Reshaping a nanobody against bacterial 7,8-dihydroneopterin aldolase

The nanobody covered a surface of bacterial 7,8-dihydroneopterin aldolase formed by two helical stretches and the loops that follow them, where acidic and basic side chains lay among nonpolar ones.

Target sequence: MDRIELRGMSFQGRHGARPAEHEHAQEFKVDLDIEADLRPAGESDDLADTVDYTKARAAAREVIEGTSMNLLEGLAAAIAERVLSLPRVEAVSVRVAKRPASMQPIEAAAVRIRRTRA

Starting nanobody: QVQLVESGGGLVQAGGSLRLSCAASGFRFRIFNLGWYRQAPGKQRELVAAISLSGKTDYADFVEGRFTISRGNAKNTVYLQMNSLSVEDTAVYYCATPIFLWSSNDAGYWGQGTQVTVSS

Here is the predicted structure of the unmutated complex.
């Protein structure tokens, strides 16, 4: 399946299993793989025939900035649900990672999921 | 199955009021923006009002303070209170999940619409 890749998006959010994590913003990194048939856009060169990745970025931003979740799994699932609502999206893979403040010696805690249109 | 079902439309005299409701199912309501669009015959569909997942609101300039959008997350319902209606407000009104709060003809999900007719 053809895909659109968004890499290295970074947003501030208040998420985590500990109460303090909901009181202070942390950086969350988001990567998306958006599966869609890209042949029509490749033939027409028309933006109307593809998935607008700026809308996918907005969906990720709004979930990270506008919700309060306990688990990275919850964030990833919400972002996937929002992106799957966009026209032409057949599936999405979402990676959400947070900076390890108290989890040394690891570099990141991350969750990666894939969801398909139902 | 995703559904957005509008209700509360109808015929009303100029200067009157209507309250539109949109019942949502099949998706997690609380993580989406909700909005109302309208389309009069022969015109482009246009945003009327939007409310973000966090409760921020935005209104089209033509609303001029007459309409209020609200959301009830416990009931999975978004509302549009329309006051001081005029003939220019006659249109089909659609519930939707807009991507951007301020302006977009693109939304993720769309309802089927409810007719609002304002008579002079």
């Amino acid at each position: 399946m053809d895909r659109i890749e968004l890499r290295g998006m970074s947003f501030q959010g208040r998420h985590g299993a500990r109460p303090a994590e909901h009181e202070h913003a942390q950086e969350f990194k988001v990567d998306l793989d958006i599966e869609a048939d890209l042949r029509p856009a490749g033939e027409s060169d028309d933006l109307a025939d593809t998935v607008d990745y700026t809308k996918a970025r907005a969906a990720a931003r709004e979930v990270i900035e506008g919700t309060s979740m306990n688990l990275l799994e919850g964030l990833a699932a919400a972002i996937a649900e929002r992106v799957l609502s966009l026209p032409r999206v057949e599936a999405v893979s979402v990676r959400v990672a947070k900076r390890p403040a108290s989890m040394q010696p690891i570099e990141a805690a991350a969750v990666r999921i894939r969801r398909t249109r139902a | 199955q995703v559904q957005l079902v509008e209700s509360g439309g109808g015929l009303v005299q100029a200067g009157g009021s209507l309250r539109l409701s949109c019942a949502a199912s099949g998706f997690r309501f609380r993580i989406f923006n909700l909005g109302w669009y309208r389309q009069a015959p022969g015109k482009q569909r246009e945003l009327v009002a939007a409310i973000s997942l966090s409760g921020k609101t935005d209104y089209a300039d033509f609303v001029e303070g007459r309409f209020t959008i609200s959301r009830g997350n416990a009931k999975n319902t978004v509302y549009l209170q329309m006051n001081s209606l005029s003939v220019e407000d006659t249109a089909v009104y659609y519930c939707a999940t807009p991507i951007f709060l301020w302006s977009s003809n693109d939304a993720g999900y769309w309802g089927q619409g409810t007719q609002v007719t304002v008579s002079s």

Residues were numbered sequentially along each chain, not by an antibody scheme. At the outset, the binder's CDR1 loop lay mainly against target residues Ala78, Glu81, Arg82 and Ser85, CDR2 reached Glu62 and Gly66, and CDR3 spanned Lys55, Ala58, Ser85 and Leu86. Each step made one or more replacements in the current lead, the best binder so far, and was compared with it. Structures and rankings alike came from computation, not from an assay.

The first step combined p.Leu53Lys, p.Gly108Gln and p.Tyr109Ile. Binder Leu53 had rested against target Glu62 and Gly66, while Tyr109 and, marginally, Gly108 had met target Ser85. The variant ranked far worse and could not be placed reliably on the target. Lost packing was a plausible cause, but no single replacement could be blamed.

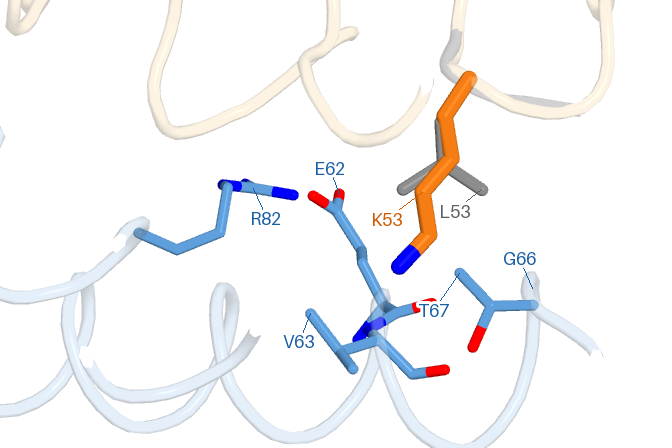
The p.Leu53Lys site laid onto the earlier pose, with the old side chain gray, the new one orange, and target residues including Glu62 and Gly66 blue. Throughout, dashed lines are the polar contacts of just the one model drawn; some don't hold up in repeat predictions, and the text doesn't count them.

Next came p.Arg28Gln, p.Phe32Tyr and p.Gly108Leu. Binder Arg28 had held target Glu81 through a salt bridge and a backbone hydrogen bond, Phe32 had lain against target Glu81, Arg82 and Ser85, and Gly108 had grazed that serine. This combination also ranked far worse. No dependable binding arrangement emerged, leaving the three effects unresolved.

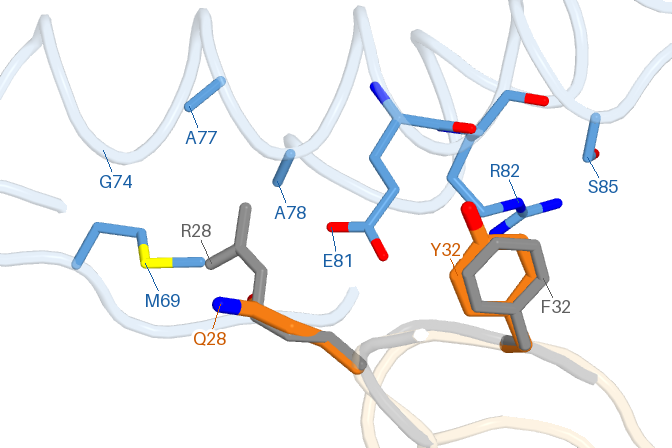
Replacements p.Arg28Gln and p.Phe32Tyr, superimposed on the earlier pose near target Glu81, Arg82 and Ser85.

The third step, p.Arg30Asn, changed a residue that only brushed target Met69. The ranking hardly moved, and the starting design remained the lead. The asparagine found no stable partner, and binder Ile31 lost its packing against target Arg82, which suggested that neither contact counted for much.

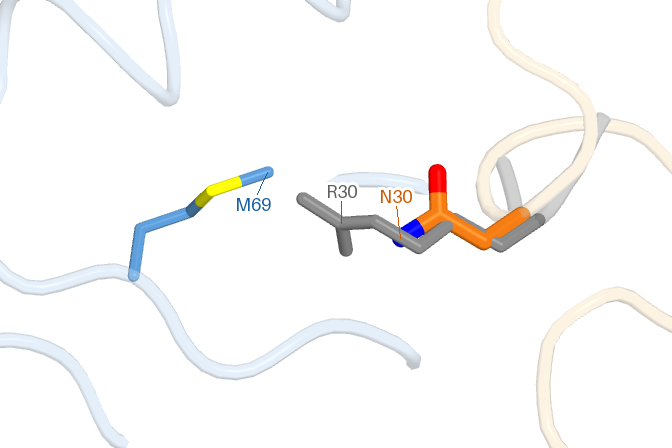
Replacement p.Arg30Asn beside target Met69.

In CDR3, p.Ala107Ile enlarged a residue in glancing contact with target Pro87. It ranked far worse, and no trustworthy complex was predicted. So slight a contact did not explain the loss; perhaps the bulky, branched side chain disturbed the loop's own shape.

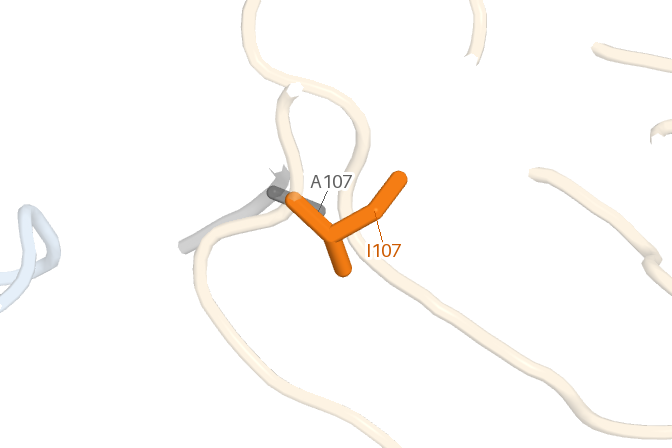
Replacement p.Ala107Ile, with no target residue near enough to be drawn.

The fifth step joined p.Arg30Ser, p.Phe32Thr and p.Gly108Glu. Binder Arg30 and Gly108 had merely skimmed target Met69 and Ser85, respectively, whereas the Phe32 ring had covered target Glu81, Arg82 and Ser85. A far worse ranking followed, without a reliable pose. Removal of the ring was a reasonable suspect, although this step did not isolate it.

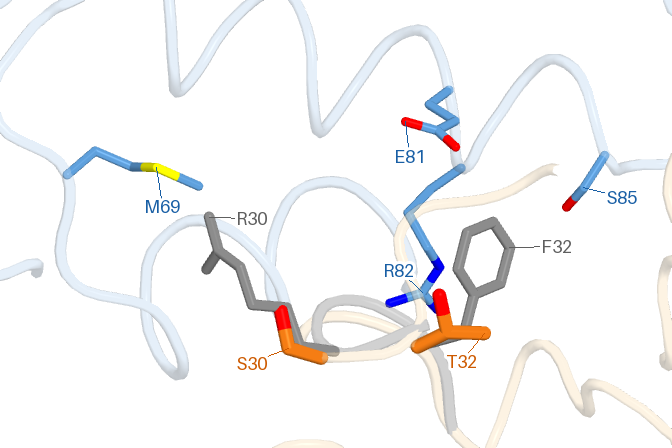
Replacements p.Phe32Thr and p.Arg30Ser, laid onto the earlier pose with target Met69, Glu81, Arg82 and Ser85.

Made alone, p.Phe32Gln exchanged that same ring for a flexible amide. The design ranked far worse, and its position on the target became uncertain. Glutamine probably could not supply the broad nonpolar face that phenylalanine had presented to the helix.

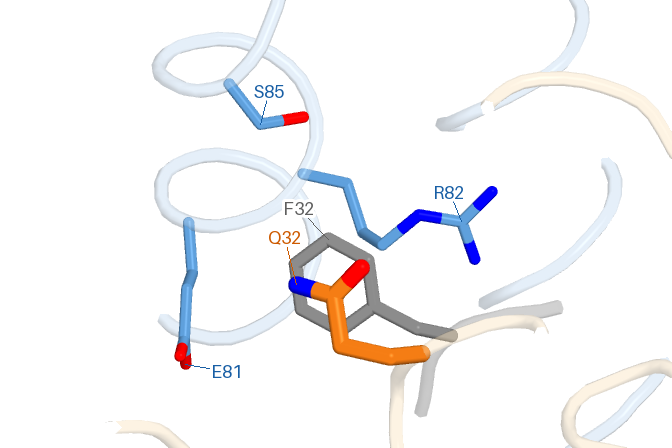
Replacement p.Phe32Gln with target Glu81, Arg82 and Ser85.

The seventh step, p.Arg28Thr, altered the arginine that had paired with target Glu81. This variant ranked better and became the current lead. Binder Thr28 kept the backbone hydrogen bond to the glutamate and traded the salt bridge for a further hydrogen bond, while Ile31 ceased to pack against target Arg82. A short hydroxyl-bearing side chain may have engaged the carboxylate at less cost in flexibility than arginine.

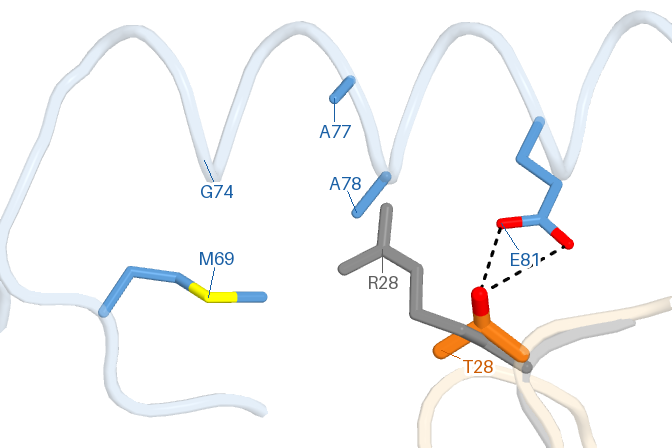
Replacement p.Arg28Thr near target Ala77, Ala78 and Glu81.

With Thr28 carried forward, p.Phe27Lys, p.Phe100Thr and p.Asp106Trp were introduced together. Binder Phe27 had scarcely reached target Glu81, Phe100 had leaned on target Lys55 and Ala58, and Asp106 had formed a salt bridge with that lysine. The result ranked far worse and yielded no credible pose. Removing an acid beside the lysine without supplying another may have contributed.

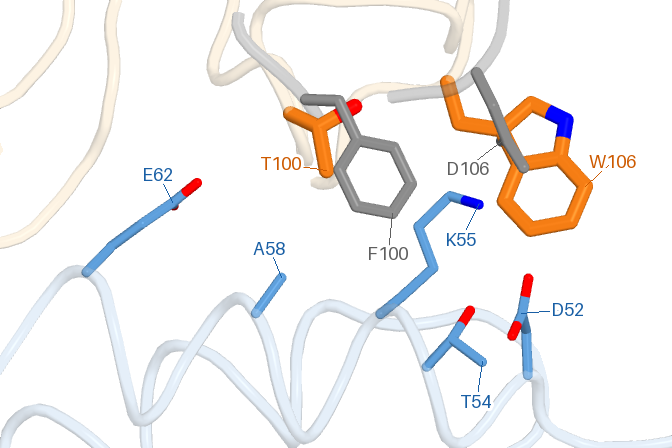
Replacements p.Phe100Thr and p.Asp106Trp around target Lys55, Ala58 and Glu62.

The ninth step comprised p.Phe27Tyr, p.Phe100Ile and p.Tyr109Thr, changing the same two phenylalanines and the tyrosine that rested on target Ser85. Again the ranking was far worse. With no dependable complex to inspect, the loss of two aromatic surfaces from CDR3 remained only a possible explanation.

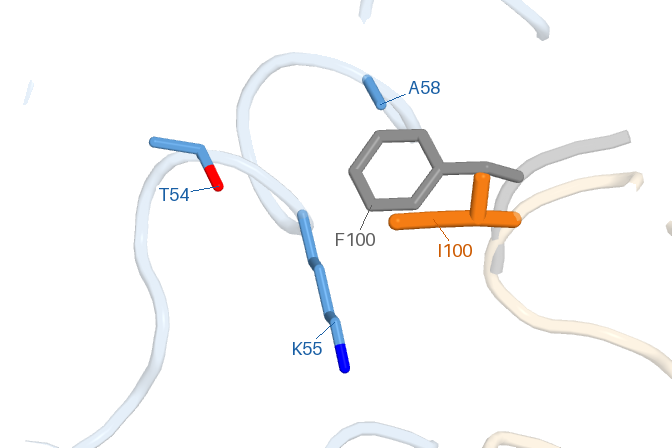
Replacement p.Phe100Ile with target Thr54, Lys55 and Ala58.

The tenth step brought together p.Ser54Asn, p.Ile99Leu and p.Phe100Asp. Binder Ser54 had contacted target Gly66, Ile99 target Lys55 and Leu86, and Phe100 target Lys55 and Ala58. The design ranked better, and all three replacements entered the current lead. Binder Asn54 only grazed the glycine, while Leu99 retained its predecessor's contacts and added target Pro87. Binder Asp100 formed a salt bridge with target Lys55 as Asp106 lost its own, and Ile31 regained its packing against target Arg82. The new charge pair and wider packing may have outweighed the closeness of Asp100 to the similarly charged target Glu62, but the credit could not be divided.

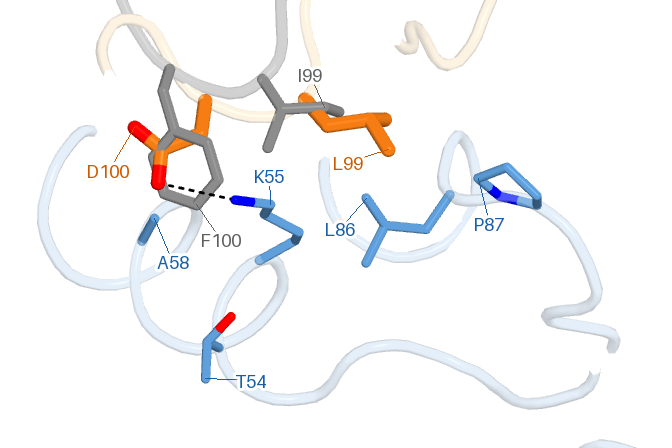
Replacements p.Ile99Leu and p.Phe100Asp among target Lys55, Ala58, Leu86 and Pro87.

Then p.Phe32His put a smaller, polar ring where phenylalanine had covered target Glu81, Arg82 and Ser85. It ranked worse and was dropped. The histidine still lay against the arginine and hydrogen-bonded to the glutamate, but no longer packed against the glutamate or the serine. The added bond apparently did not repay the lost nonpolar contact.

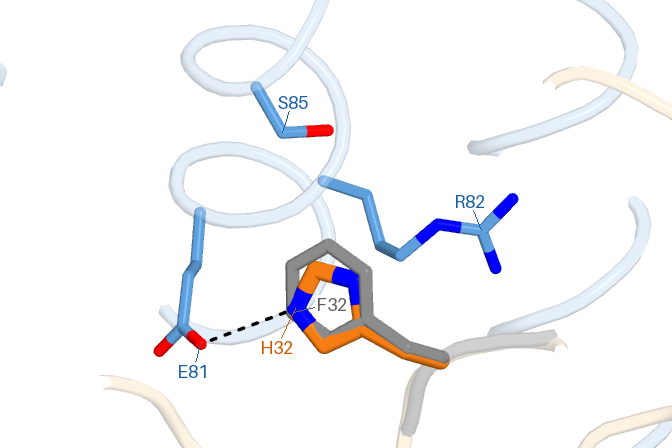
Replacement p.Phe32His beside target Glu81, Arg82 and Ser85.

The twelfth step paired p.Asp58Lys with p.Leu101Phe, at two binder positions that had lacked any persistent contact with the target. The pair ranked better and was carried forward. Binder Lys58 still had no steady partner, but Phe101 made a backbone hydrogen bond to target Glu62, and Asp100 now packed against target Ala58. These changes suggested a better-seated CDR3, although a contribution from the charge reversal in CDR2 could not be excluded.

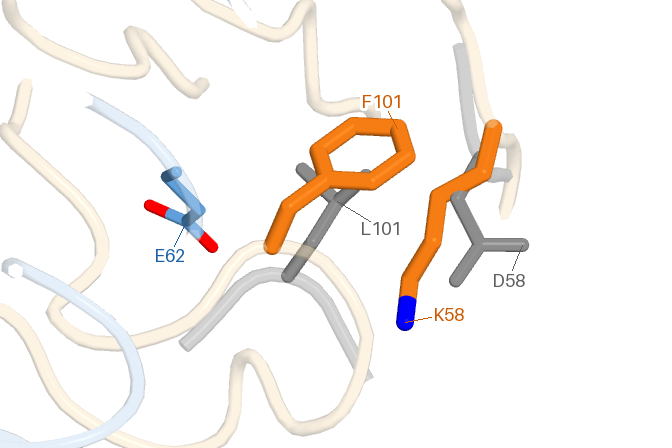
Replacements p.Leu101Phe and p.Asp58Lys, shown with target Glu62.

With p.Phe32Pro, the aromatic group lying on target Glu81, Arg82 and Ser85 gave way to a small ring closed onto the backbone. The variant ranked far worse than the current lead and had no convincing placement. Proline removed the aromatic surface and may also have distorted CDR1.

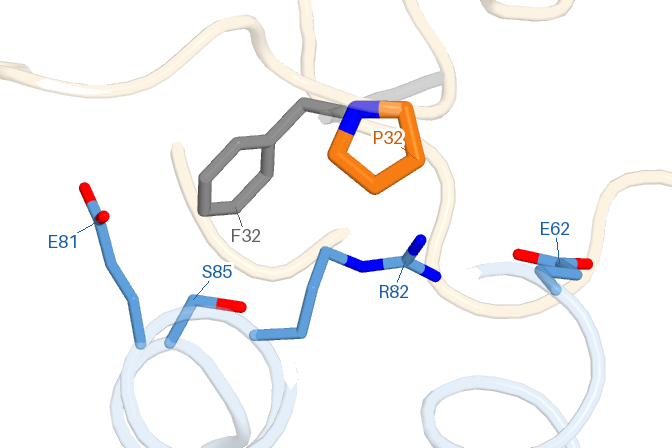
Replacement p.Phe32Pro, overlaid on the earlier pose with target Glu62, Glu81, Arg82 and Ser85.

The fourteenth step, p.Leu99Ala, shortened the side chain that touched target Lys55, Leu86 and Pro87. The two designs ranked about equally, so leucine stayed. Of those contacts, the alanine kept only the lysine, but it gained a backbone hydrogen bond to target Arg82, and binder Asn105 hydrogen-bonded to target Lys55. These polar contacts may have offset the lost packing.

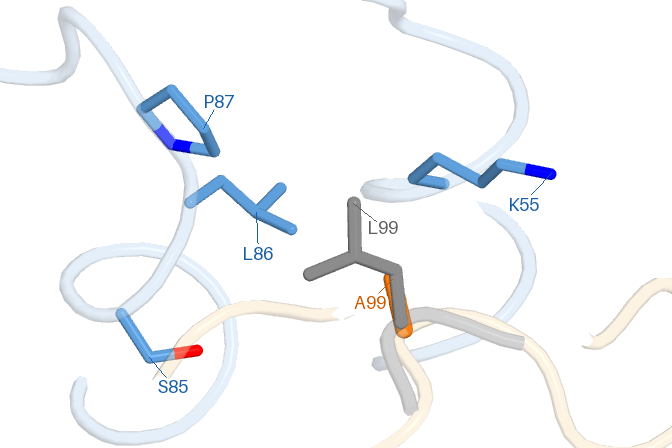
Replacement p.Leu99Ala with target Lys55, Ser85, Leu86 and Pro87.

In CDR2, p.Leu53Trp enlarged a residue that sat against target Glu62 in the current lead. Its ranking was far worse. The tryptophan lay on target Gly66 and Thr67 instead, and binder Asn54 lost its packing against the glycine. The indole was probably too large for the leucine's place and displaced its neighbor.

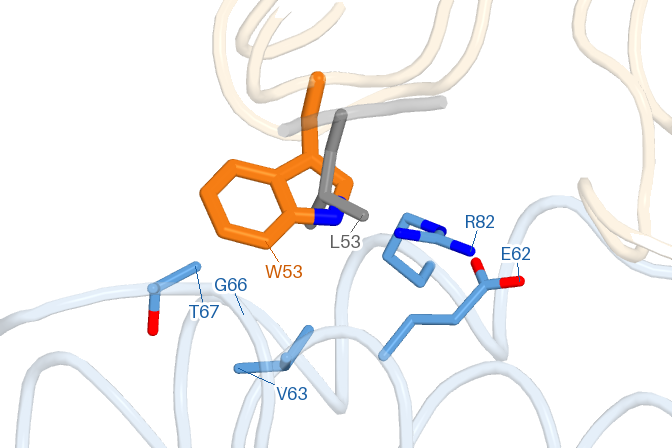
Replacement p.Leu53Trp near target Glu62, Gly66 and Thr67.

The sixteenth step, p.Ser103Asp, placed an acid where serine had hydrogen-bonded to target Lys55. The ranking was essentially unchanged, and serine was retained. The aspartate formed a salt bridge with the lysine, perhaps adding little because binder Asp100 already paired with that charge.

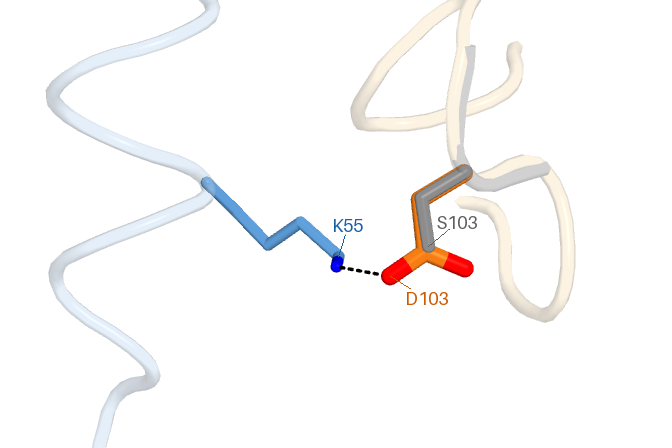
Replacement p.Ser103Asp beside target Lys55.

The best design overall was the one from the twelfth step, carrying p.Arg28Thr, p.Ser54Asn, p.Asp58Lys, p.Ile99Leu, p.Phe100Asp and p.Leu101Phe. It ranked far better than the starting nanobody, and its interface was predicted with confidence.

Final nanobody: QVQLVESGGGLVQAGGSLRLSCAASGFTFRIFNLGWYRQAPGKQRELVAAISLNGKTKYADFVEGRFTISRGNAKNTVYLQMNSLSVEDTAVYYCATPLDFWSSNDAGYWGQGTQVTVSS

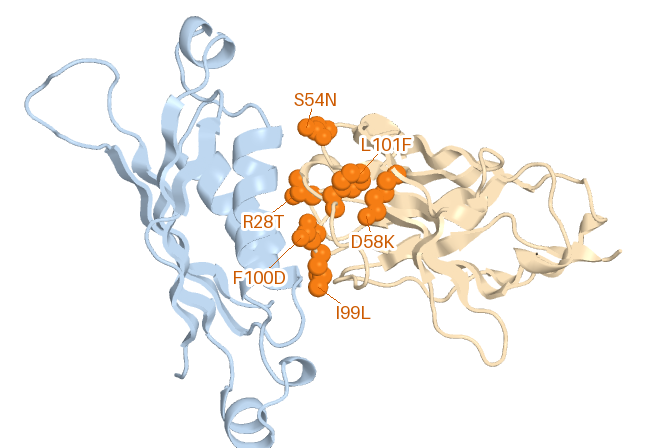
The whole final complex, with the target pale blue, the binder pale orange, and side chains that differ from the start as orange spheres.

Taken together, the predictions favored a binder whose CDR1 fitted closely along the target helix bearing Ala78, Glu81, Arg82 and Ser85. The clearest preference was for a nonpolar aromatic ring at binder position 32, where phenylalanine outranked histidine, glutamine and proline. At binder position 28, a short hydrogen-bonding threonine was preferred to arginine. Binder Ile31 packed against the same helix, Asn33 hydrogen-bonded to target Glu62, and Tyr109 covered target Ser85, although none of these was tested alone.

In CDR3, the favored arrangement had an acid at position 100, salt-bridged to target Lys55 and Arg61, and a backbone hydrogen bond between binder Phe101 and target Glu62; both residues arrived alongside other replacements. A further acid at binder position 103 brought no clear gain, and positions 30 and 99 tolerated the smaller residues tried. The predictions argued against giving up Phe32, enlarging Leu53 to tryptophan, or putting isoleucine in place of the small Ala107, even though that binder residue hardly met the target.